Reshaping an antibody Fv against a helical patch

A lysine on a helix of 11-beta-hydroxysteroid dehydrogenase-like 2, from Eumeta variegata, is the landmark of this site. In the starting complex, acidic and aromatic side chains from an antibody Fv surround it. All structures and binding outcomes here come from computation, and none has been measured.

The target sequence is: MSFTNKVVIVTGSSSGIGASTAILFAREGAKVTITGRNVEKLNKVEKEIDKLTGNKPLAIVADISKEDDAIGIVNKTVSHFGKLDVLVNNAGVVSYRGIFDSDYLTEFDRIMSTNLRAAATMTYAAMPHLVTTRAT

The starting Fv is: VH: EVQLEQSGAELMKPGASVKISCKATGYNFLKSYMEWIKQRPGHSLEWIGEIFPGNGGTYYNEKVKGKVTFTADASSNTAYMQLSSLTSEDSAVYYCARNERLIFYWGQGTTLTVSS VL: DIELTQSPATLSVTPGDSVSLSCRASQSVIDLLHWYQQKSHESPRLLIKYASQLMSGIPSRFSGSGSGTDFTLSINSVETEDFGVYFCQQGLLDPYTFGGGTKLDIK

Folding the sequences together gives this model.
């Protein structure tokens, strides 16, 4: 499958499955935005995509649990590439807390901010641009 | 056509420093990463790090930080690796390699022997 | 760091035998896994790039398969020139890493 000239955001793409997903899209010709909280890991993925394809991705250091960061990823992507075709909501964390741990509810809120609320925020911010791309 | 010619074998004393060269021909030296790889006798290969000659950017394996310094000379199309404070653990064959789309194309190797 | 585990460590065969060499990654490397042959006192020779793509000039008796974490190098009808050490290498992320090697000995 070719993604030539498709603009793709992959969240949580500084490591693991997200990094692999971003690399696959780039290898298929996509213009990719990668993002994550760890600058050093993100720079490594950026470098590897550039080495593999000759085309630098857009790398954005961001915490998608913060609404302004999530919205900023979409805005910067559209500003840089001119459109958005695909959003891959990959970012997520896991935490192991028991009900008797003093930080149980705090950790629950952290997980929900990353795994659910952040994905909803990203999708909300992306929809106007995805709809515009499809309307033409 | 693409060739990486490394400097010759080195016999060094502990505590010394050595600089190994890798001269590139047949491609645009400034537009490809140069990788450095170590192989101790009877062991597998170990990536040391890389340099992008176009801007001088360097990246090192954490295991060798402080031991190794990469440089490149655009006028001679030559990459260099300097090893400092040599010990017997530094005795190995050292390779330079051109990174082409995440595939390595190797020089002939430079043997370093550190002996007291 | 992505660890690559090769097996077996040594494989002794008679010319004409067919063999398979295994490389297992500690996490998915997609197909960014390359196979090298190294003969005594030589630099590594690239045989297969991207898990399965045979390099120009490499005999068709060599083939590679796999993706993700499990990879295989196969040699159909081993010839005497094939002895040496075979390494896998992942190219997904720095630090780039190599397997420990499989030594192919001719009986």

Numbering runs sequentially along each chain and follows no antibody scheme. Binder residues are labelled heavy or light, and all others belong to the target. The landmark, K51, shares a charged stretch with K44, K47 and E48, flanked by nonpolar V45 and L52. Another helix supplies S20, I23, L24 and R27. Each design is built on and compared with the best so far, called the incumbent.

The first design, light D31N + L32Y + Y96H, is predicted to bind far worse than the start. In the incumbent, light D31 forms a salt bridge with target R27, light L32 grazes I23, R27 and L52, and light Y96 hydrogen-bonds to E48 and K51. The mutant cannot be placed reliably on the target. Lost charge, added bulk or disrupted hydrogen bonds could each be responsible.

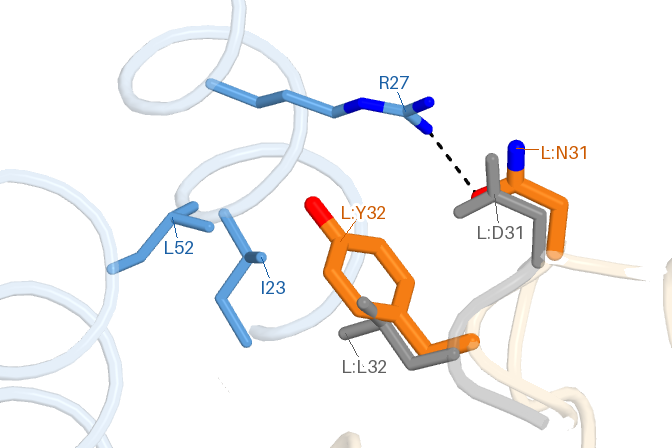
Light L32Y and D31N near target I23, R27 and L52, with old side chains in gray, new ones in orange and target residues in blue. These views use one predicted model apiece and draw its polar contacts as dashes; the description keeps to bonds found in a majority of the models.

With heavy Y59F + heavy L102F + light D31Y, predicted affinity falls sharply. Beforehand, heavy Y59 rests against target K47, and heavy L102 against K51 and L52. The new contacts are uncertain. This design again removes the acid facing R27, which makes that loss a suspect, although the larger rings may also crowd the interface.

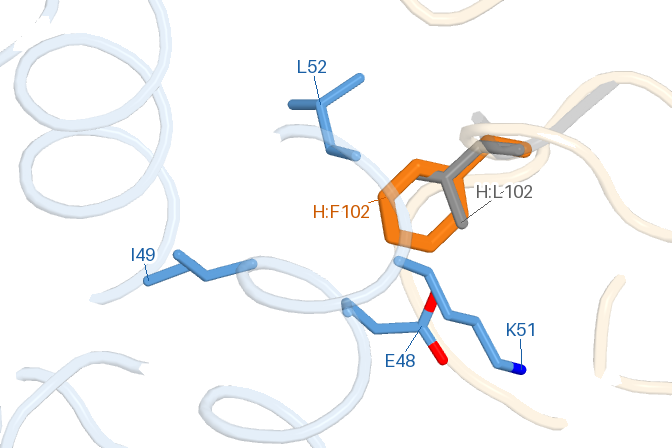
Heavy L102F, overlaid on the earlier pose, with target E48, I49, K51 and L52.

Heavy Y33R + light L32I + light L93I is predicted to impair binding severely. Heavy Y33 in CDR-H1 lies against target K47 and K51, while light L93 touches V45. An arginine beside those lysines plausibly repels them, but without a dependable model of the complex, its effect cannot be separated from that of the isoleucines.

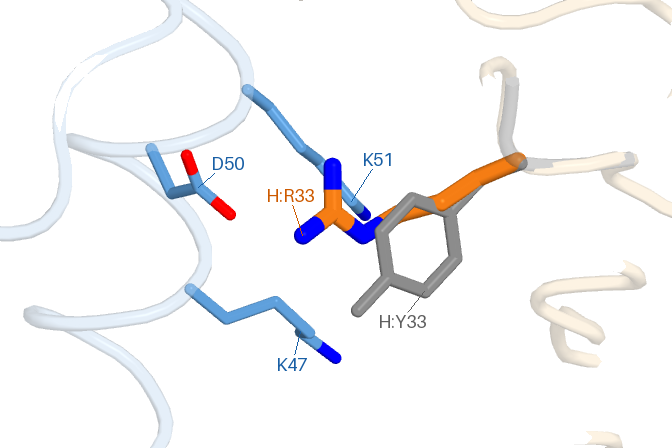
Heavy Y33R, superimposed on the earlier pose, with target K47, D50 and K51.

Heavy E50K, on its own, is predicted to bind much worse. This CDR-H2 glutamate forms salt bridges with target K47 and K51, though it also sits near the like-charged E48. A lysine might in principle pair with E48, yet no credible bound arrangement emerges. The target's lysines appear to decide which charge belongs here, and the start remains the incumbent.

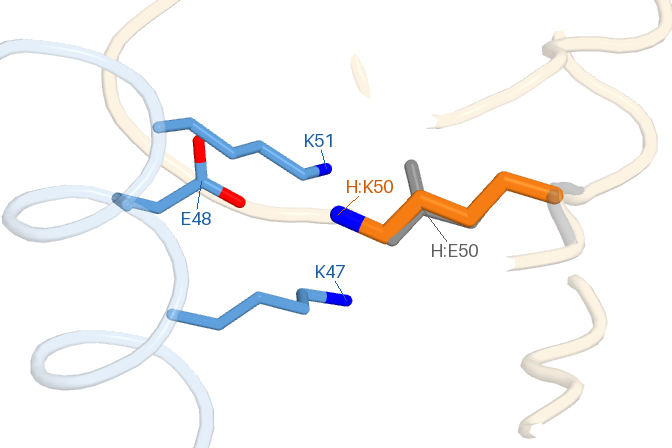
Heavy E50K, placed on the earlier pose, with target K47, E48 and K51.

For heavy Y33W + N99D, predicted affinity rises. The tryptophan covers target K47 and K51 as the tyrosine did, offering a broader ring to their hydrocarbon stems. In CDR-H3, heavy N99 hardly reached K51, whereas the aspartate presses against it and forms a salt bridge. Elsewhere, heavy E50 settles against K47 and light L93 loses its contact with V45. Either mutation could account for the gain, and both pass into the new incumbent.

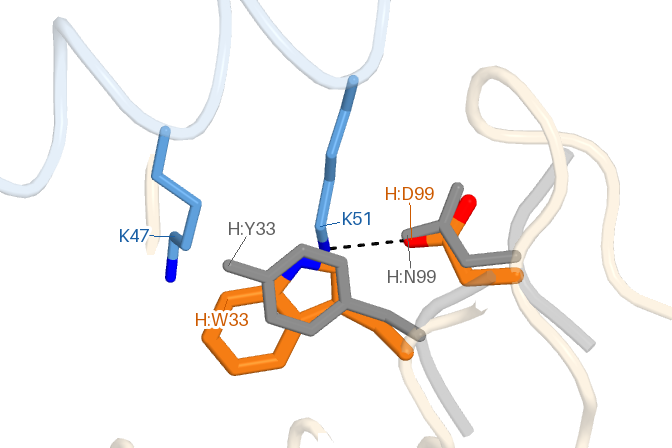
Heavy Y33W and N99D with target K47 and K51.

Light L92F is predicted to improve binding. The leucine in CDR-L3 contacts target I23, and the phenylalanine keeps that contact while extending to S20. The larger, flat side chain probably covers more of this uncharged part of the helix. This design becomes the incumbent.

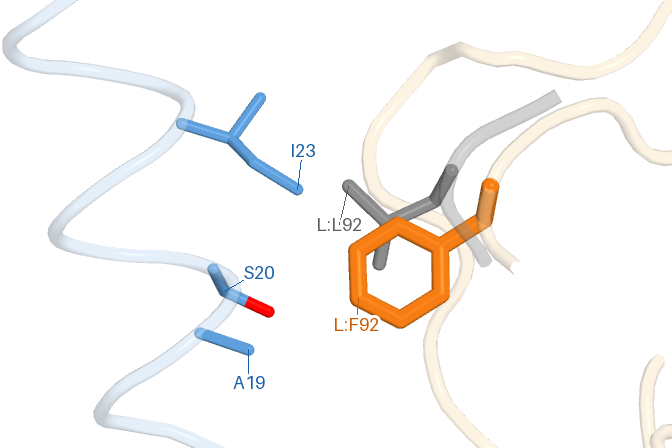
Light L92F beside target A19, S20 and I23.

Heavy Y59F leaves predicted affinity about the same. Either ring lies against target K47, suggesting that the tyrosine's hydroxyl adds little here. The incumbent keeps its tyrosine.

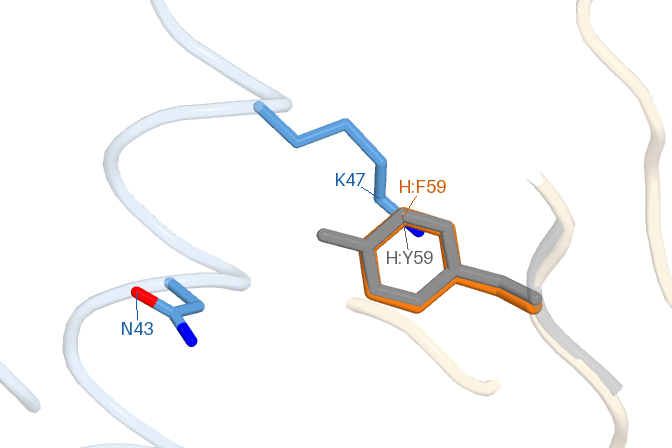
Heavy Y59F with target N43 and K47.

Light P95V is predicted to bind about as well as the incumbent. Neither residue makes lasting contact with the target, but the surroundings shift. Heavy R101 gains packing against target L52, heavy L102 meets E48, and light L93 gains a backbone hydrogen bond to E48. Meanwhile, K47 loses its packing with heavy E50 and its salt bridge with light D94, and E48 loses its hydrogen bond with light Y96. These changes may cancel out, and the proline stays.

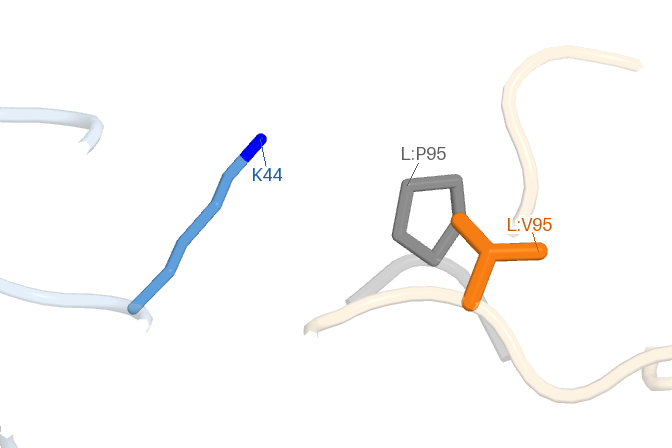
Light P95V with target K44.

Heavy E35Q makes no appreciable difference to predicted binding. The glutamate's salt bridge with target K51 gives way to a glancing contact from the glutamine, while heavy L102 picks up E48. Some salt bridges are evidently dispensable, in this case perhaps because heavy E50 and heavy D99 already balance the lysine's charge. The mutation is not kept.

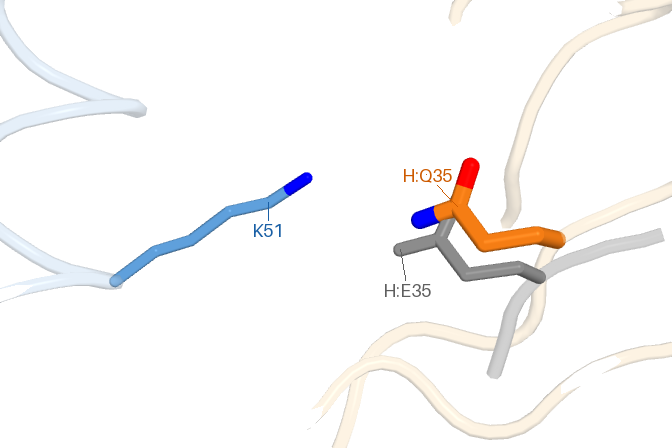
Heavy E35Q beside target K51.

Heavy E50Q + R101Y is predicted to bind far worse. In the incumbent, heavy E50 pairs with target K47 and K51, and heavy R101 hydrogen-bonds to the backbone of L52. The mutant has no trustworthy placement. A need for the acid would agree with heavy E50K, but replacing the arginine may also contribute.

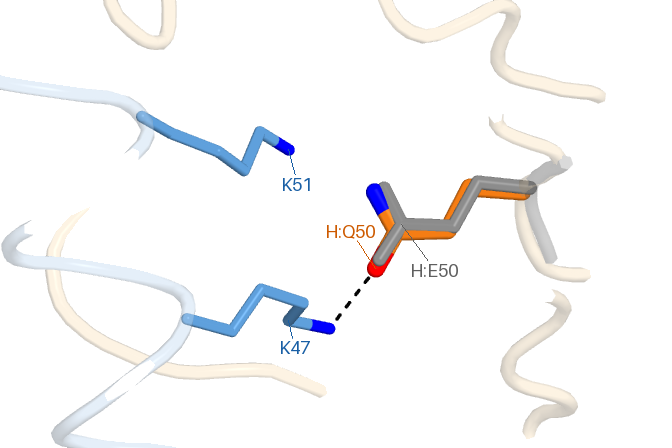
Heavy E50Q with target K47 and K51.

With light L93K, predicted affinity falls. The leucine lies against target V45 in the current incumbent's model, whereas the lysine finds no stable partner, even with E48 nearby. The likely cost is a nonpolar contact given up with nothing in return.

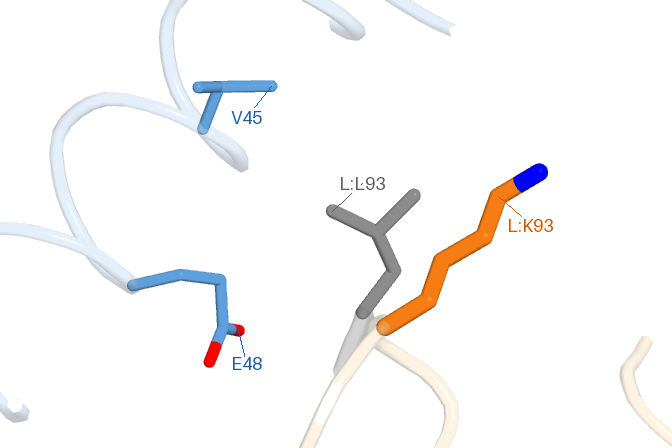
Light L93K near target V45 and E48.

Light L32Y + D94E + Y96Q is predicted to impair binding greatly. In the incumbent, light L32 rests on target L52, light D94 forms salt bridges with K44 and K47, and light Y96 hydrogen-bonds to E48 and K51. The mutations enlarge the first side chain, lengthen the second and remove the ring of the third. The resulting complex is too uncertain to show which matters most.

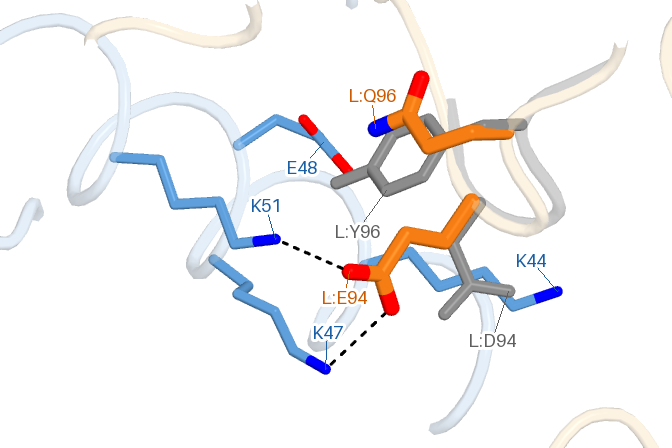
Light D94E and Y96Q with target K44, K47, E48 and K51.

Predicted affinity for light D94H falls steeply. The aspartate lies against target K44 and pairs with both it and K47, while the histidine design yields no reliable complex. A mostly neutral ring is probably a poor substitute for a compact acid between lysines. Because this mutation comes alone, it shows that the position itself matters to the prediction.

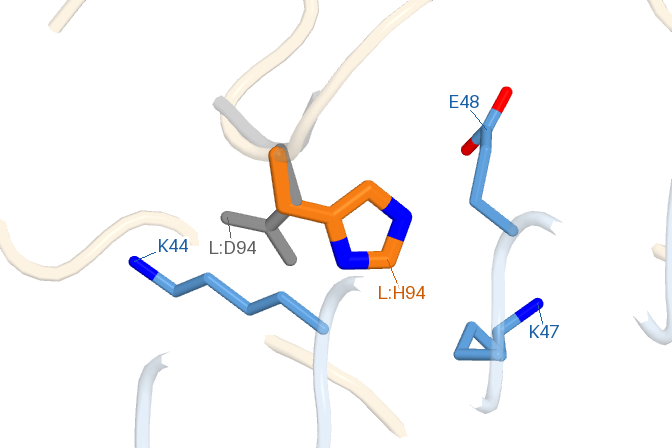
Light D94H with target K44, K47 and E48.

Light Y96R is predicted to bind much worse. The tyrosine lies against target E48 and hydrogen-bonds to both E48 and K51. The arginine gains a salt bridge with E48 but brings its positive charge close to K51. In addition, light D94 loses its salt bridge with K44, light L32 its packing against L52, and heavy E50 its packing against K47. A neutral hydroxyl, able to donate and accept hydrogen bonds, seems better suited to a spot between opposite charges.

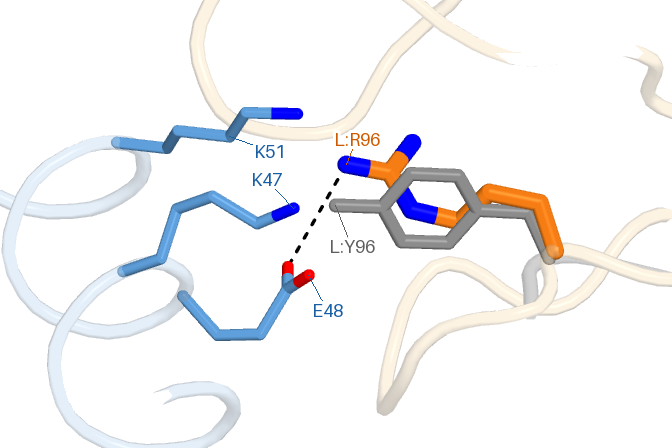
Light Y96R with target K47, E48 and K51.

Light F92V is predicted to impair binding. Where the phenylalanine covers target S20 and I23, the valine only brushes I23 and E48, and light Y50 shifts from L52 to R27. Together with the earlier leucine, this suggests that the position needs a large side chain to reach across the helix. The phenylalanine stays.

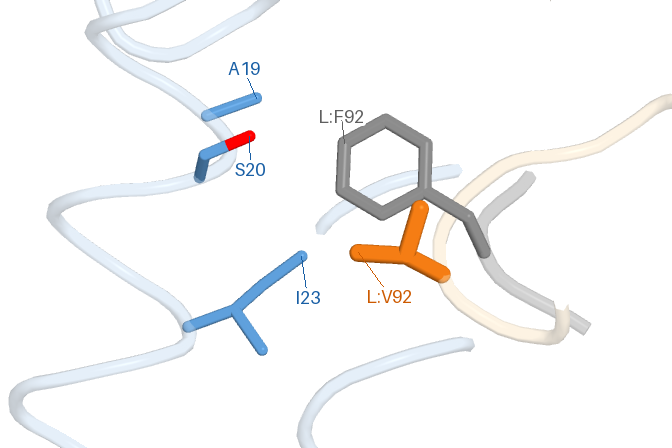
Light F92V beside target A19, S20 and I23.

Heavy L102K + light G91I + light L93I is predicted to bind better. Heavy K102 keeps the leucine's contacts with target K51 and L52 and adds a salt bridge with E48, despite approaching the positive charge of K51. Light I91, like the glycine, scarcely meets E48. Light I93 broadens the contact with V45 to include K44 and E48, and neighbouring light D94 gains a backbone hydrogen bond to E48, though their charges also draw close. The new salt bridge and wider packing are plausible causes, but neither is tested alone, and light L93I also appeared in an earlier design that fared badly. All three mutations are kept.

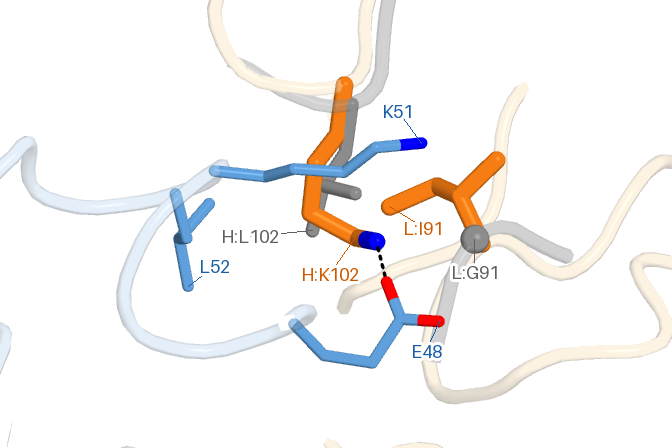
Heavy L102K and light G91I with target E48, K51 and L52.

This incumbent is the best design overall and is predicted to bind far better than the start. It carries heavy Y33W + N99D + L102K and light G91I + L92F + L93I.

Its sequence is: VH: EVQLEQSGAELMKPGASVKISCKATGYNFLKSWMEWIKQRPGHSLEWIGEIFPGNGGTYYNEKVKGKVTFTADASSNTAYMQLSSLTSEDSAVYYCARDERKIFYWGQGTTLTVSS VL: DIELTQSPATLSVTPGDSVSLSCRASQSVIDLLHWYQQKSHESPRLLIKYASQLMSGIPSRFSGSGSGTDFTLSINSVETEDFGVYFCQQIFIDPYTFGGGTKLDIK

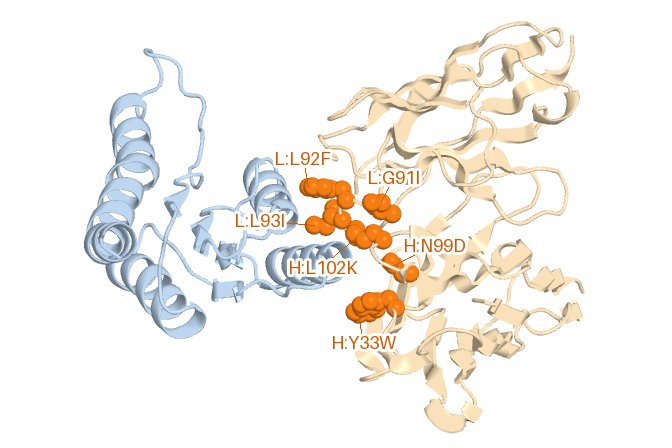
The whole final complex, with the target in pale blue, the binder in pale orange and side chains that differ from the start as orange spheres.

Against this target, the predictions favor acids and aromatic rings around the lysines. Heavy E50 and light D94 have the clearest support as acids, together serving K44, K47 and K51. Heavy W33 and heavy D99 are favored as a pair around K51, and light Y96 suits the junction of E48 and K51. Heavy position 35 can lose its charge when the other acids are present, and heavy position 59 accepts either tyrosine or phenylalanine.

Around this core, the predictions favor a large aromatic at light position 92 over S20 and I23, and a nonpolar side chain at light position 93 against V45. An acid at light position 31 for R27 and a lysine at heavy position 102 for E48 also fit, though their support comes only from combined mutations. The changes to avoid are a positive charge at heavy position 50 or light positions 93 and 96, a small side chain at light position 92, and loss of the acid at light position 94.